# Reading a nanobody interface on a DUF982 protein

The surface this nanobody (VHH) covers is mostly helical, with nonpolar side chains lying among polar and acidic ones. It belongs to a DUF982 domain-containing protein from Mesorhizobium sp. Root552, and the sequence shown may be one domain of that protein. All structures and outcomes here come from computer modelling, not from experiment.

Target sequence: MGVPFVAAEVIMKLFSTSIWVKDVEFGVRPLGSLEEAQLFLDEWPQDRRGPFYYLAAQAIGIAQREQIRPDEARDALVAFLENEGILAEATIVL

Starting binder: QVQLQESGGGLVQAGGSLRLSCAASGNISSGSVMGWYRQAPGKEREFVAAITRIGLTQYADSVKGRFTISRDNAKNTVYLQMNSLKPEDTAVYYCASRNQKYWGQGTQVTVSS

Predicted complex (target, then binder):
Amino acid sequence: MGVPFVAAEVIMKLFSTSIWVKDVEFGVRPLGSLEEAQLFLDEWPQDRRGPFYYLAAQAIGIAQREQIRPDEARDALVAFLENEGILAEATIVL
Amino acid sequence: QVQLQESGGGLVQAGGSLRLSCAASGNISSGSVMGWYRQAPGKEREFVAAITRIGLTQYADSVKGRFTISRDNAKNTVYLQMNSLKPEDTAVYYCASRNQKYWGQGTQVTVSS
């Protein structure tokens, strides 16, 4: 059994483009990887975890297990951030 | 520009079934999460179901086991199969896309006891 194609994708674990999140303390911040997305979701307040949170968490988890590509999970994460009103433009200003 | 058109609503007896469709047009094919929401008279709009391009789904607790969301990516169409309908399911049902545009116009579902 040789090294599967999955090994190269595991090494990357990056979104093709970063997702920008509004942050009241720091303005905006990027999420560029499955790892960063997972940490963000882990810190999300438990009493604010609705259906879009769980959709994103499910998608990120499946991508971490290499069952889908990072960008296939990215869509669910974007939908969650949009539903919470914290999705930002990639190049906002200055 | 994305346009959403819901269809399939109507009047049905409790315990019955309906299948809603949402046809999307415009440039939405890339990665959009699609979903269904509903709004009953005098109530806030509530989430019903969502589906990713690759078929991951989430449902509101009130509809789990009774409703099934699905999509046909080739047709840019999302479906909501509603089984075991209850009077509490009476609402205008809206299809939604992640893009920042308006929801569709909605389709009325009325479940009589």
């Amino acid at each position: 059994m040789g090294v599967p194609f999955v090994a190269a994708e595991v090494i990357m674990k990056l979104f093709s483009t970063s997702i920008w999140v509004k942050d009241v303390e720091f303005g905006v911040r990027p999420l560029g990887s499955l790892e960063e997305a997972q940490l963000f979701l882990d810190e999300w307040p438990q009493d604010r975890r609705g259906p879009f949170y769980y959709l994103a968490a499910q998608a990120i988890g499946i991508a971490q297990r290499e069952q889908i590509r990072p960008d296939e999970a990215r869509d669910a994460l974007v939908a969650f951030l949009e539903n919470e009103g914290i999705l930002a433009e990639a190049t906002i200003v200055l | 520009q994305v346009q959403l058109q819901e269809s399939g609503g109507g009047l049905v007896q409790a315990g019955g079934s309906l299948r809603l469709s949402c046809a999307a047009s415009g440039n939405i094919s890339s990665g959009s999460v699609m979903g269904w929401y509903r709004q009953a008279p005098g109530k806030e709009r509530e989430f019903v179901a969502a589906i990713t391009r690759i078929g991951l789904t989430q449902y509101a607790d009130s509809v789990k086991g009774r409703f099934t969301i699905s999509r046909d990516n080739a047709k840019n169409t999302v479906y909501l199969q509603m089984n075991s309908l209850k009077p509490e399911d009476t609402a205008v049902y809206y299809c939604a896309s992640r893009n920042q545009k308006y929801w569709g116009q909605g389709t009325q579902v009325t479940v009589s006891s």

Residues are numbered sequentially along each chain, without an antibody numbering scheme. At the start, the binder's framework residue F47 rests on target P51 and F52. Its CDR2 loop reaches across target F52, Y54, L55, Q58, A59, I62, I68 and E72, while CDR1 meets D75 and A79, and CDR3 also meets A79.

Each variant is made from, and compared with, the best design so far, called the reference. All changes are in the binder.

## 1. S32K

What happens when serine 32 in CDR1 becomes lysine?

Prediction: The change is predicted to be neutral. Binder S32 only grazes target D75, and K32 makes no lasting contact with the target. Lysine could pair with aspartate, but it does not do so here, so little is gained or lost. The starting design remains the reference.

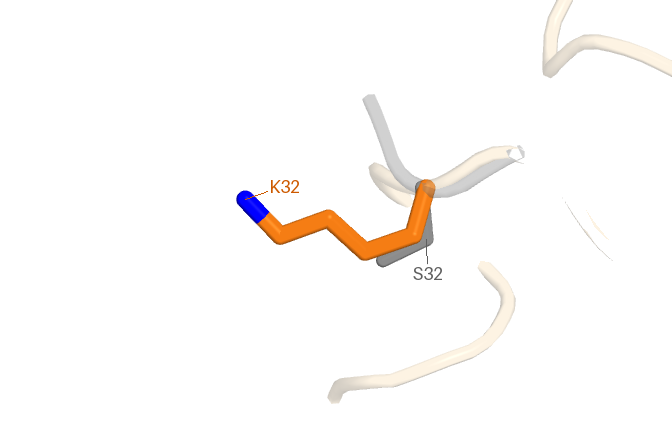
S32K, with the old side chain in gray and the new one in orange; target residues, blue in these close-ups, are too distant to be drawn here. Here and below, any dashes link polar atoms that lie close in one sampled model; the description keeps to bonds found in a majority of the models.

## 2. I54S

How does a small, polar serine fare in place of isoleucine 54 in CDR2?

Prediction: The predicted effect is negative. Binder I54 lies against target I68 and E72. Serine hydrogen-bonds to E72, including through backbone, and a hydrogen bond also appears between binder Q58 and target Q58. However, the contact with I68 is gone, which suggests that these polar bonds do not make up for the lost nonpolar packing. The reference keeps I54.

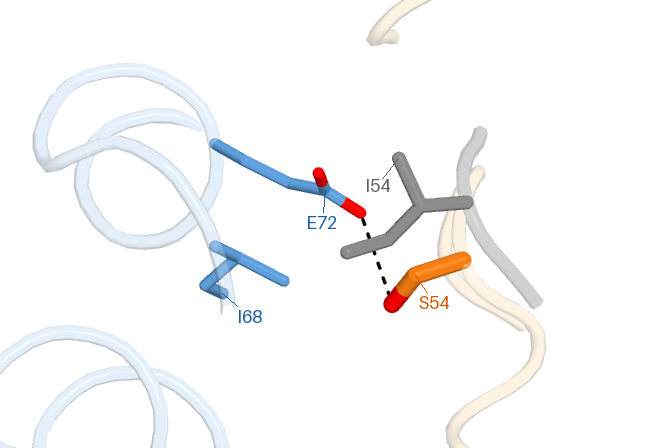
I54S beside target I68 and E72.

## 3. I54Y

What does a large, aromatic tyrosine do at the same position?

Prediction: I54Y is predicted to be deleterious. Binder Y54 still leans on target E72 but, like serine, loses I68. Extra bulk does not preserve that contact, perhaps because a flat ring fits this spot less well than a branched aliphatic side chain. The reference is unchanged.

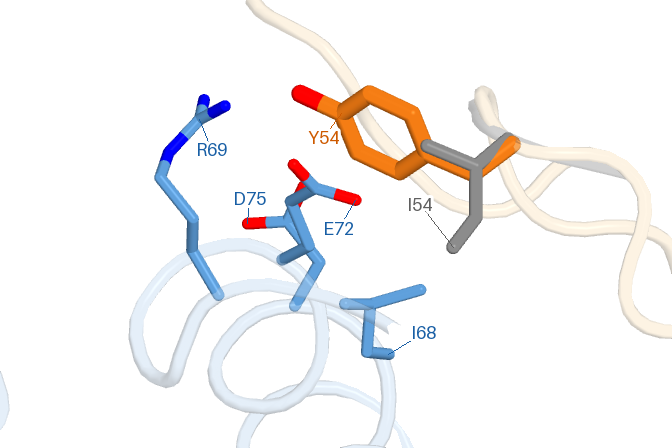
I54Y with target I68, R69, E72 and D75.

## 4. L56R

What follows from replacing leucine 56 in CDR2 with arginine?

Prediction: The predicted effect is strongly negative. Binder L56 nestles against target Q58, A59 and I62, whereas the arginine variant cannot be placed on the target with any confidence. A long, charged side chain is probably a poor match for this largely nonpolar patch, which offers no acidic partner. L56 stays.

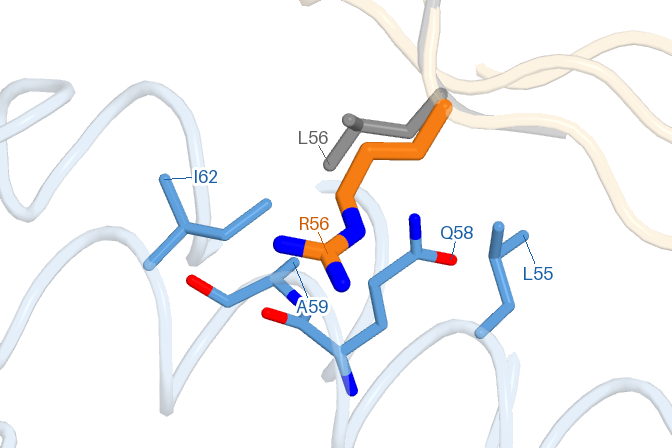
L56R laid onto the earlier design's pose, with target L55, Q58, A59 and I62.

## 5. N99G

What is the effect of turning asparagine 99 in CDR3 into glycine?

Prediction: This change is predicted to be beneficial. Binder N99 only brushes target E82, and G99 is just as lightly in touch with F52 and A79. The gain appears nearby, where binder K101 now lies against target E82 and forms a salt bridge with it. Glycine's small size and flexible backbone may let the loop settle into this arrangement. The variant becomes the reference.

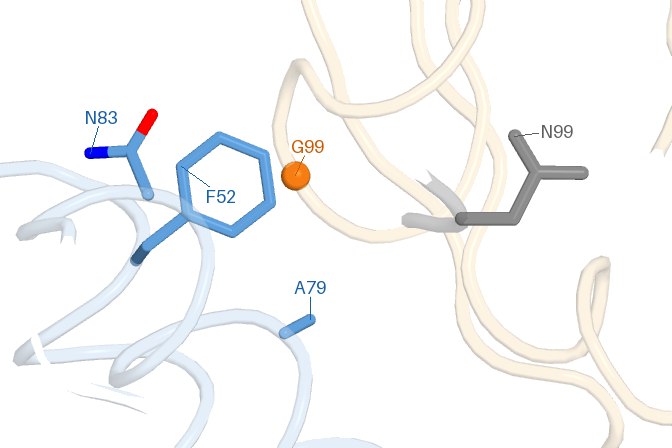
N99G, with the old binder laid onto the new pose, near target F52, A79 and N83.

## 6. I54V

How does the design respond when isoleucine 54 is shortened to valine?

Prediction: The predicted effect is positive. Binder V54 keeps the packing against both target I68 and E72. Unlike serine and tyrosine, valine shares isoleucine's branched, nonpolar character, which probably preserves the I68 contact. The contacts do not explain why it does better than isoleucine. V54 joins G99 in the reference.

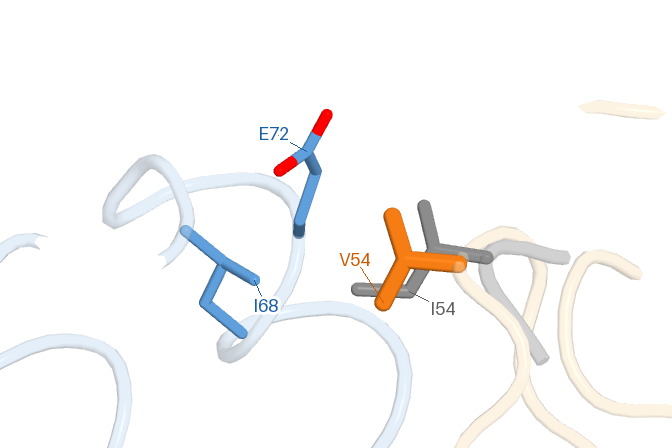
I54V beside target I68 and E72.

## 7. S29N, S32I, R53K and V54T

What happens when S29N and S32I in CDR1 are combined with R53K and V54T in CDR2?

Prediction: The combination is predicted to be strongly deleterious. In the reference, binder R53 forms a salt bridge with target D75 and S32 rests against the same residue. K53 loses the bridge despite keeping the charge, and I32 only skims D75. Binder T54, a polar counterpart of valine, holds target E72 but loses I68. Position 29 has no stable contact before or after.

Packing is also lost between binder V33 and target D75, binder Q58 and target Y54, and binder R98 and target V78. The loss of I68 echoes variants 2 and 3, but no single change can be blamed. None is kept.

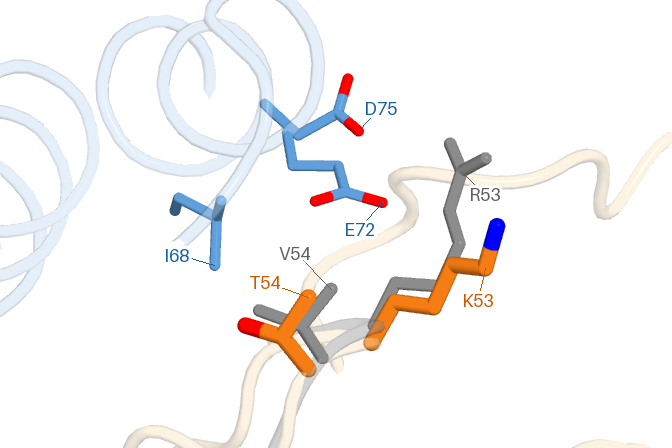
V54T and R53K with target I68, E72 and D75.

## 8. S29D, T52V, T57I and R98K

How do S29D in CDR1, T52V and T57I in CDR2, and R98K in CDR3 act together?

Prediction: Their joint predicted effect is negative. Binder position 29 stays clear of the target, V52 packs against target L55 as threonine does, and position 57 remains at the fringe of target L55 and Q58. Binder R98 rests on target V78 and pairs with E82, whereas K98 hardly reaches E82.

The salt bridges from binder R53 to target D75 and from binder K101 to target E82 disappear too. This broad loss of charge pairing may explain the result, though it cannot be traced to one change. The reference stands.

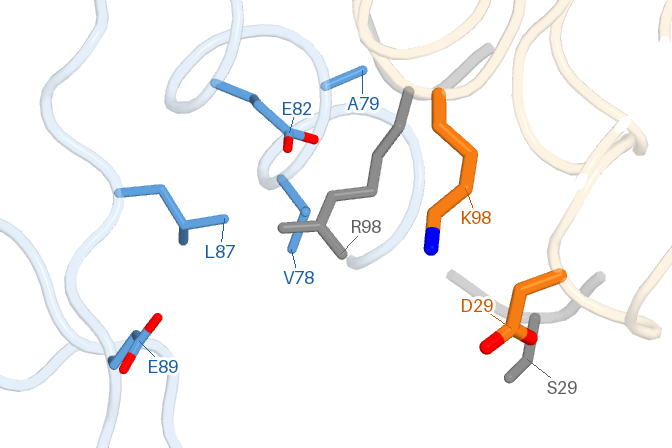
R98K and S29D with target V78, A79, E82, L87 and E89.

## 9. L56I

What does exchanging leucine 56 for its isomer, isoleucine, do?

Prediction: The exchange is predicted to be neutral. Binder I56 keeps the contacts with target Q58, A59 and I62 and adds L55, while binder Q58 gains a hydrogen bond to target Q58. The additions bring no clear advantage, and the patch seems to accept either nonpolar shape. The reference retains L56.

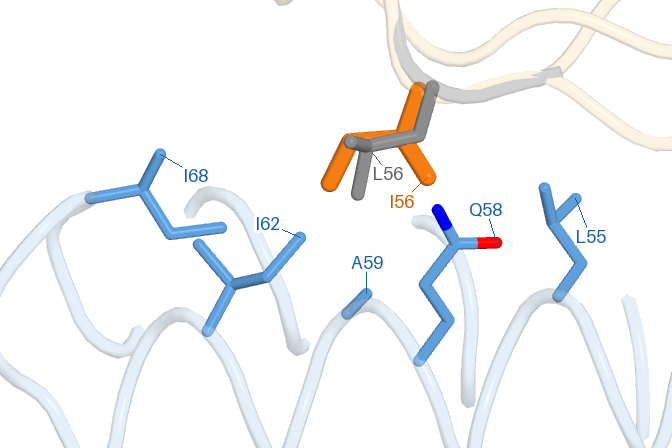
L56I among target L55, Q58, A59, I62 and I68.

## 10. S32K, L56I, Q58E and Q100G

What results from joining S32K and L56I with Q58E in CDR2 and Q100G in CDR3?

Prediction: The set is predicted to be beneficial. Binder K32 keeps serine's packing against target D75 and adds a salt bridge, which it does not form in variant 1. Binder I56 covers target Q58, A59 and I62 as leucine does. Binder E58 holds on to target P51 and L55 but gives up Y54.

Binder G100 loses glutamine's hydrogen bond to target N83, but neighboring G99 gains a backbone hydrogen bond to that residue. Another appears between binder T57 and target Q58, while binder R98 leaves target V78.

The new polar links plausibly outweigh the losses. S32K and L56I are each neutral alone in earlier references, and the other two changes are not isolated, so credit belongs to the set. All four enter the reference.

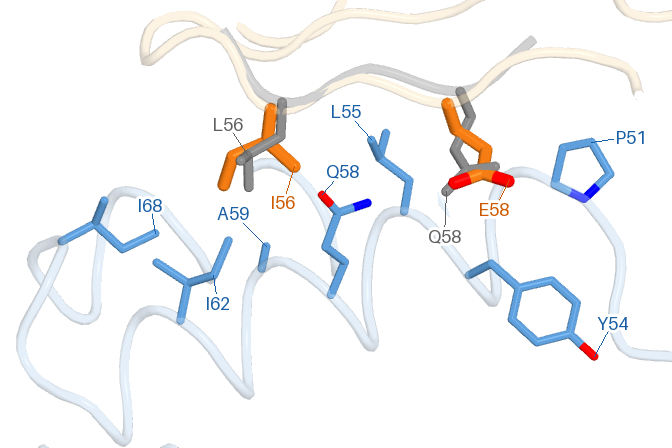
L56I and Q58E with target P51, Y54, L55, Q58, A59, I62 and I68.

## 11. I28W

What comes of placing tryptophan at position 28 in CDR1?

Prediction: The predicted effect is neutral. Neither I28 nor W28 of the binder stays in contact with the target, so the large ring apparently has nothing to add to the interface. I28 remains in the reference.

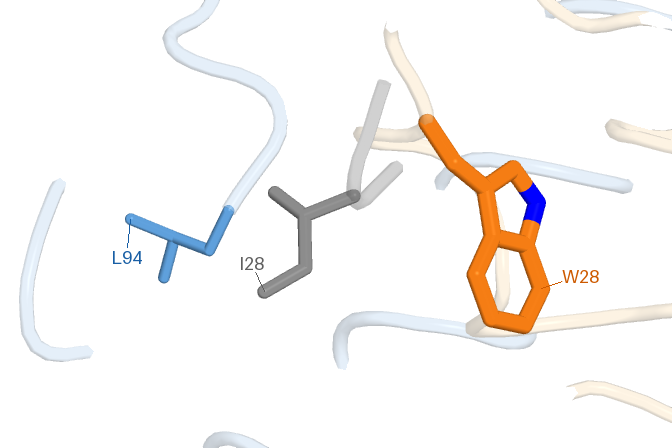
I28W near target L94.

## 12. I28T, S30E, M34T and R98P

How does the design fare with I28T, S30E and M34T in CDR1, plus R98P in CDR3?

Prediction: Together they are predicted to be neutral. Binder positions 28, 30 and 34 have no persistent target contact in either design. R98P trades packing and a salt bridge at target E82 for packing on F52 and A79, and binder G99 loses its backbone hydrogen bond to target N83. The new nonpolar contacts may offset the losses, or the lost bonds may matter little. The changes are not carried forward.

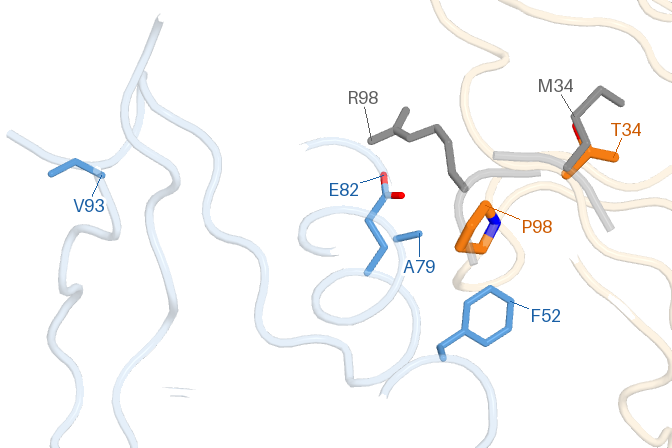
R98P and M34T with target F52, A79, E82 and V93.

## 13. V33F

What happens when valine 33 in CDR1 grows into phenylalanine?

Prediction: V33F is predicted to be strongly deleterious. Binder V33 sits against target D75 and A79, and with phenylalanine the model finds no reliable binding arrangement. Both residues are nonpolar, so the likely problem is a ring too large for the space against the helix. V33 stays.

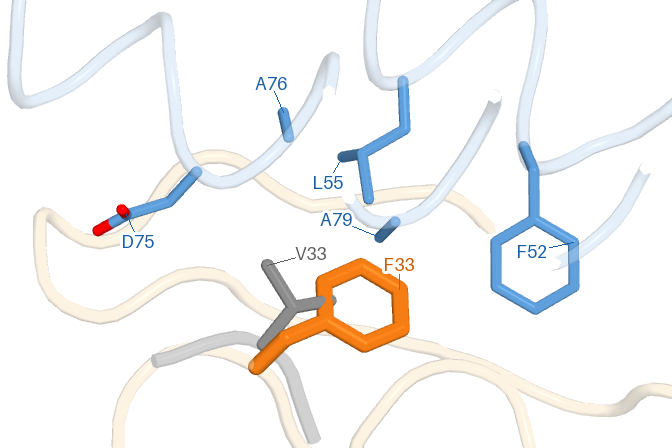
V33F with target F52, L55, D75, A76 and A79.

## 14. S29N

What does S29N in CDR1 do on its own?

Prediction: Its predicted effect is neutral. In the current reference, binder S29 rests on target L94, and N29 makes only a glancing contact there. This contact with the end of the target chain seems to contribute little. The reference keeps S29.

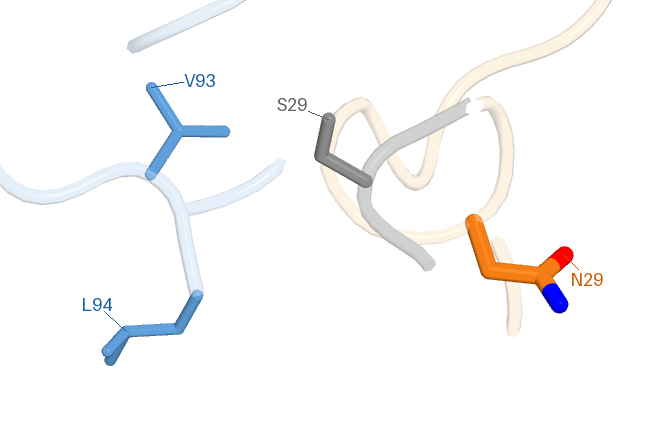
S29N near target V93 and L94.

## 15. I56K

How does lysine fare in place of isoleucine 56?

Prediction: The predicted effect is strongly negative. Binder I56 fits against target Q58, A59 and I62, but the lysine variant has no dependable placement on the target. As with arginine in variant 4, the patch appears to reject a long, positively charged side chain, although length and charge are not tested separately. I56 is retained.

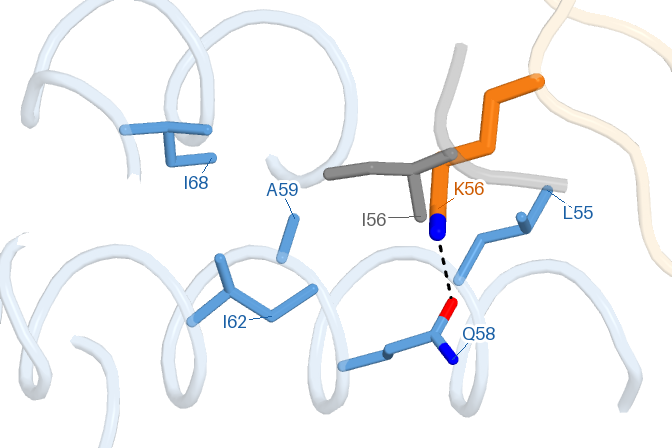
I56K among target L55, Q58, A59, I62 and I68.

## 16. R98S

What is the effect of reducing arginine 98 in CDR3 to serine?

Prediction: The change is predicted to be neutral. Binder R98 lies against target E82 and forms a salt bridge with it, while S98 scarcely contacts it. Binder G99 also loses its backbone hydrogen bond to target N83. Together with variant 12, this suggests that both bonds are dispensable here, perhaps because binder K101 can still pair with E82. The reference is unchanged.

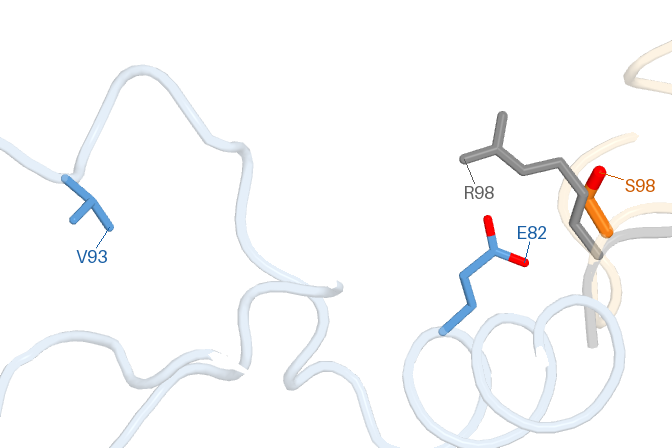
R98S near target E82 and V93.

## The resulting design

The best design overall is variant 10, which carries S32K, I54V, L56I, Q58E, N99G and Q100G. It is predicted to be far better than the starting design, and its interface is modelled with confidence.

Final binder: QVQLQESGGGLVQAGGSLRLSCAASGNISSGKVMGWYRQAPGKEREFVAAITRVGITEYADSVKGRFTISRDNAKNTVYLQMNSLKPEDTAVYYCASRGGKYWGQGTQVTVSS

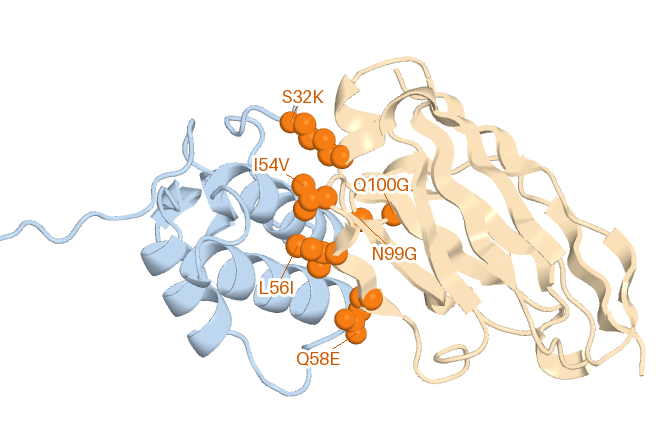
The whole final complex, with the target in pale blue, the binder in pale orange and the side chains that differ from the start as orange spheres.

## What this target wants from a binder

The predictions favor compact, nonpolar side chains at three binder positions. Position 56 suits leucine or isoleucine against target Q58, A59 and I62. Position 54 does best with valine, which reaches both target I68 and E72. Position 33 suits valine against target D75 and A79. Binder F47, A50, T52 and E58 extend the packing over target P51, F52 and L55, though none is changed alone.

Around this core, the favored design sets positive charges against the target's acidic residues: binder K32 and R53 at D75, and binder R98 and K101 at E82. Glycine at binder position 99 is favored, possibly because it helps K101 reach its partner. Not every salt bridge is needed, since position 98 tolerates serine. Binder positions 28 and 29 also tolerate the single changes tried.

The predictions argue against arginine or lysine at binder position 56, phenylalanine at 33, and serine or tyrosine at 54. They also caution against trading nonpolar contact with target I68 for hydrogen bonds, or losing the charge pairing at target D75 and E82 together.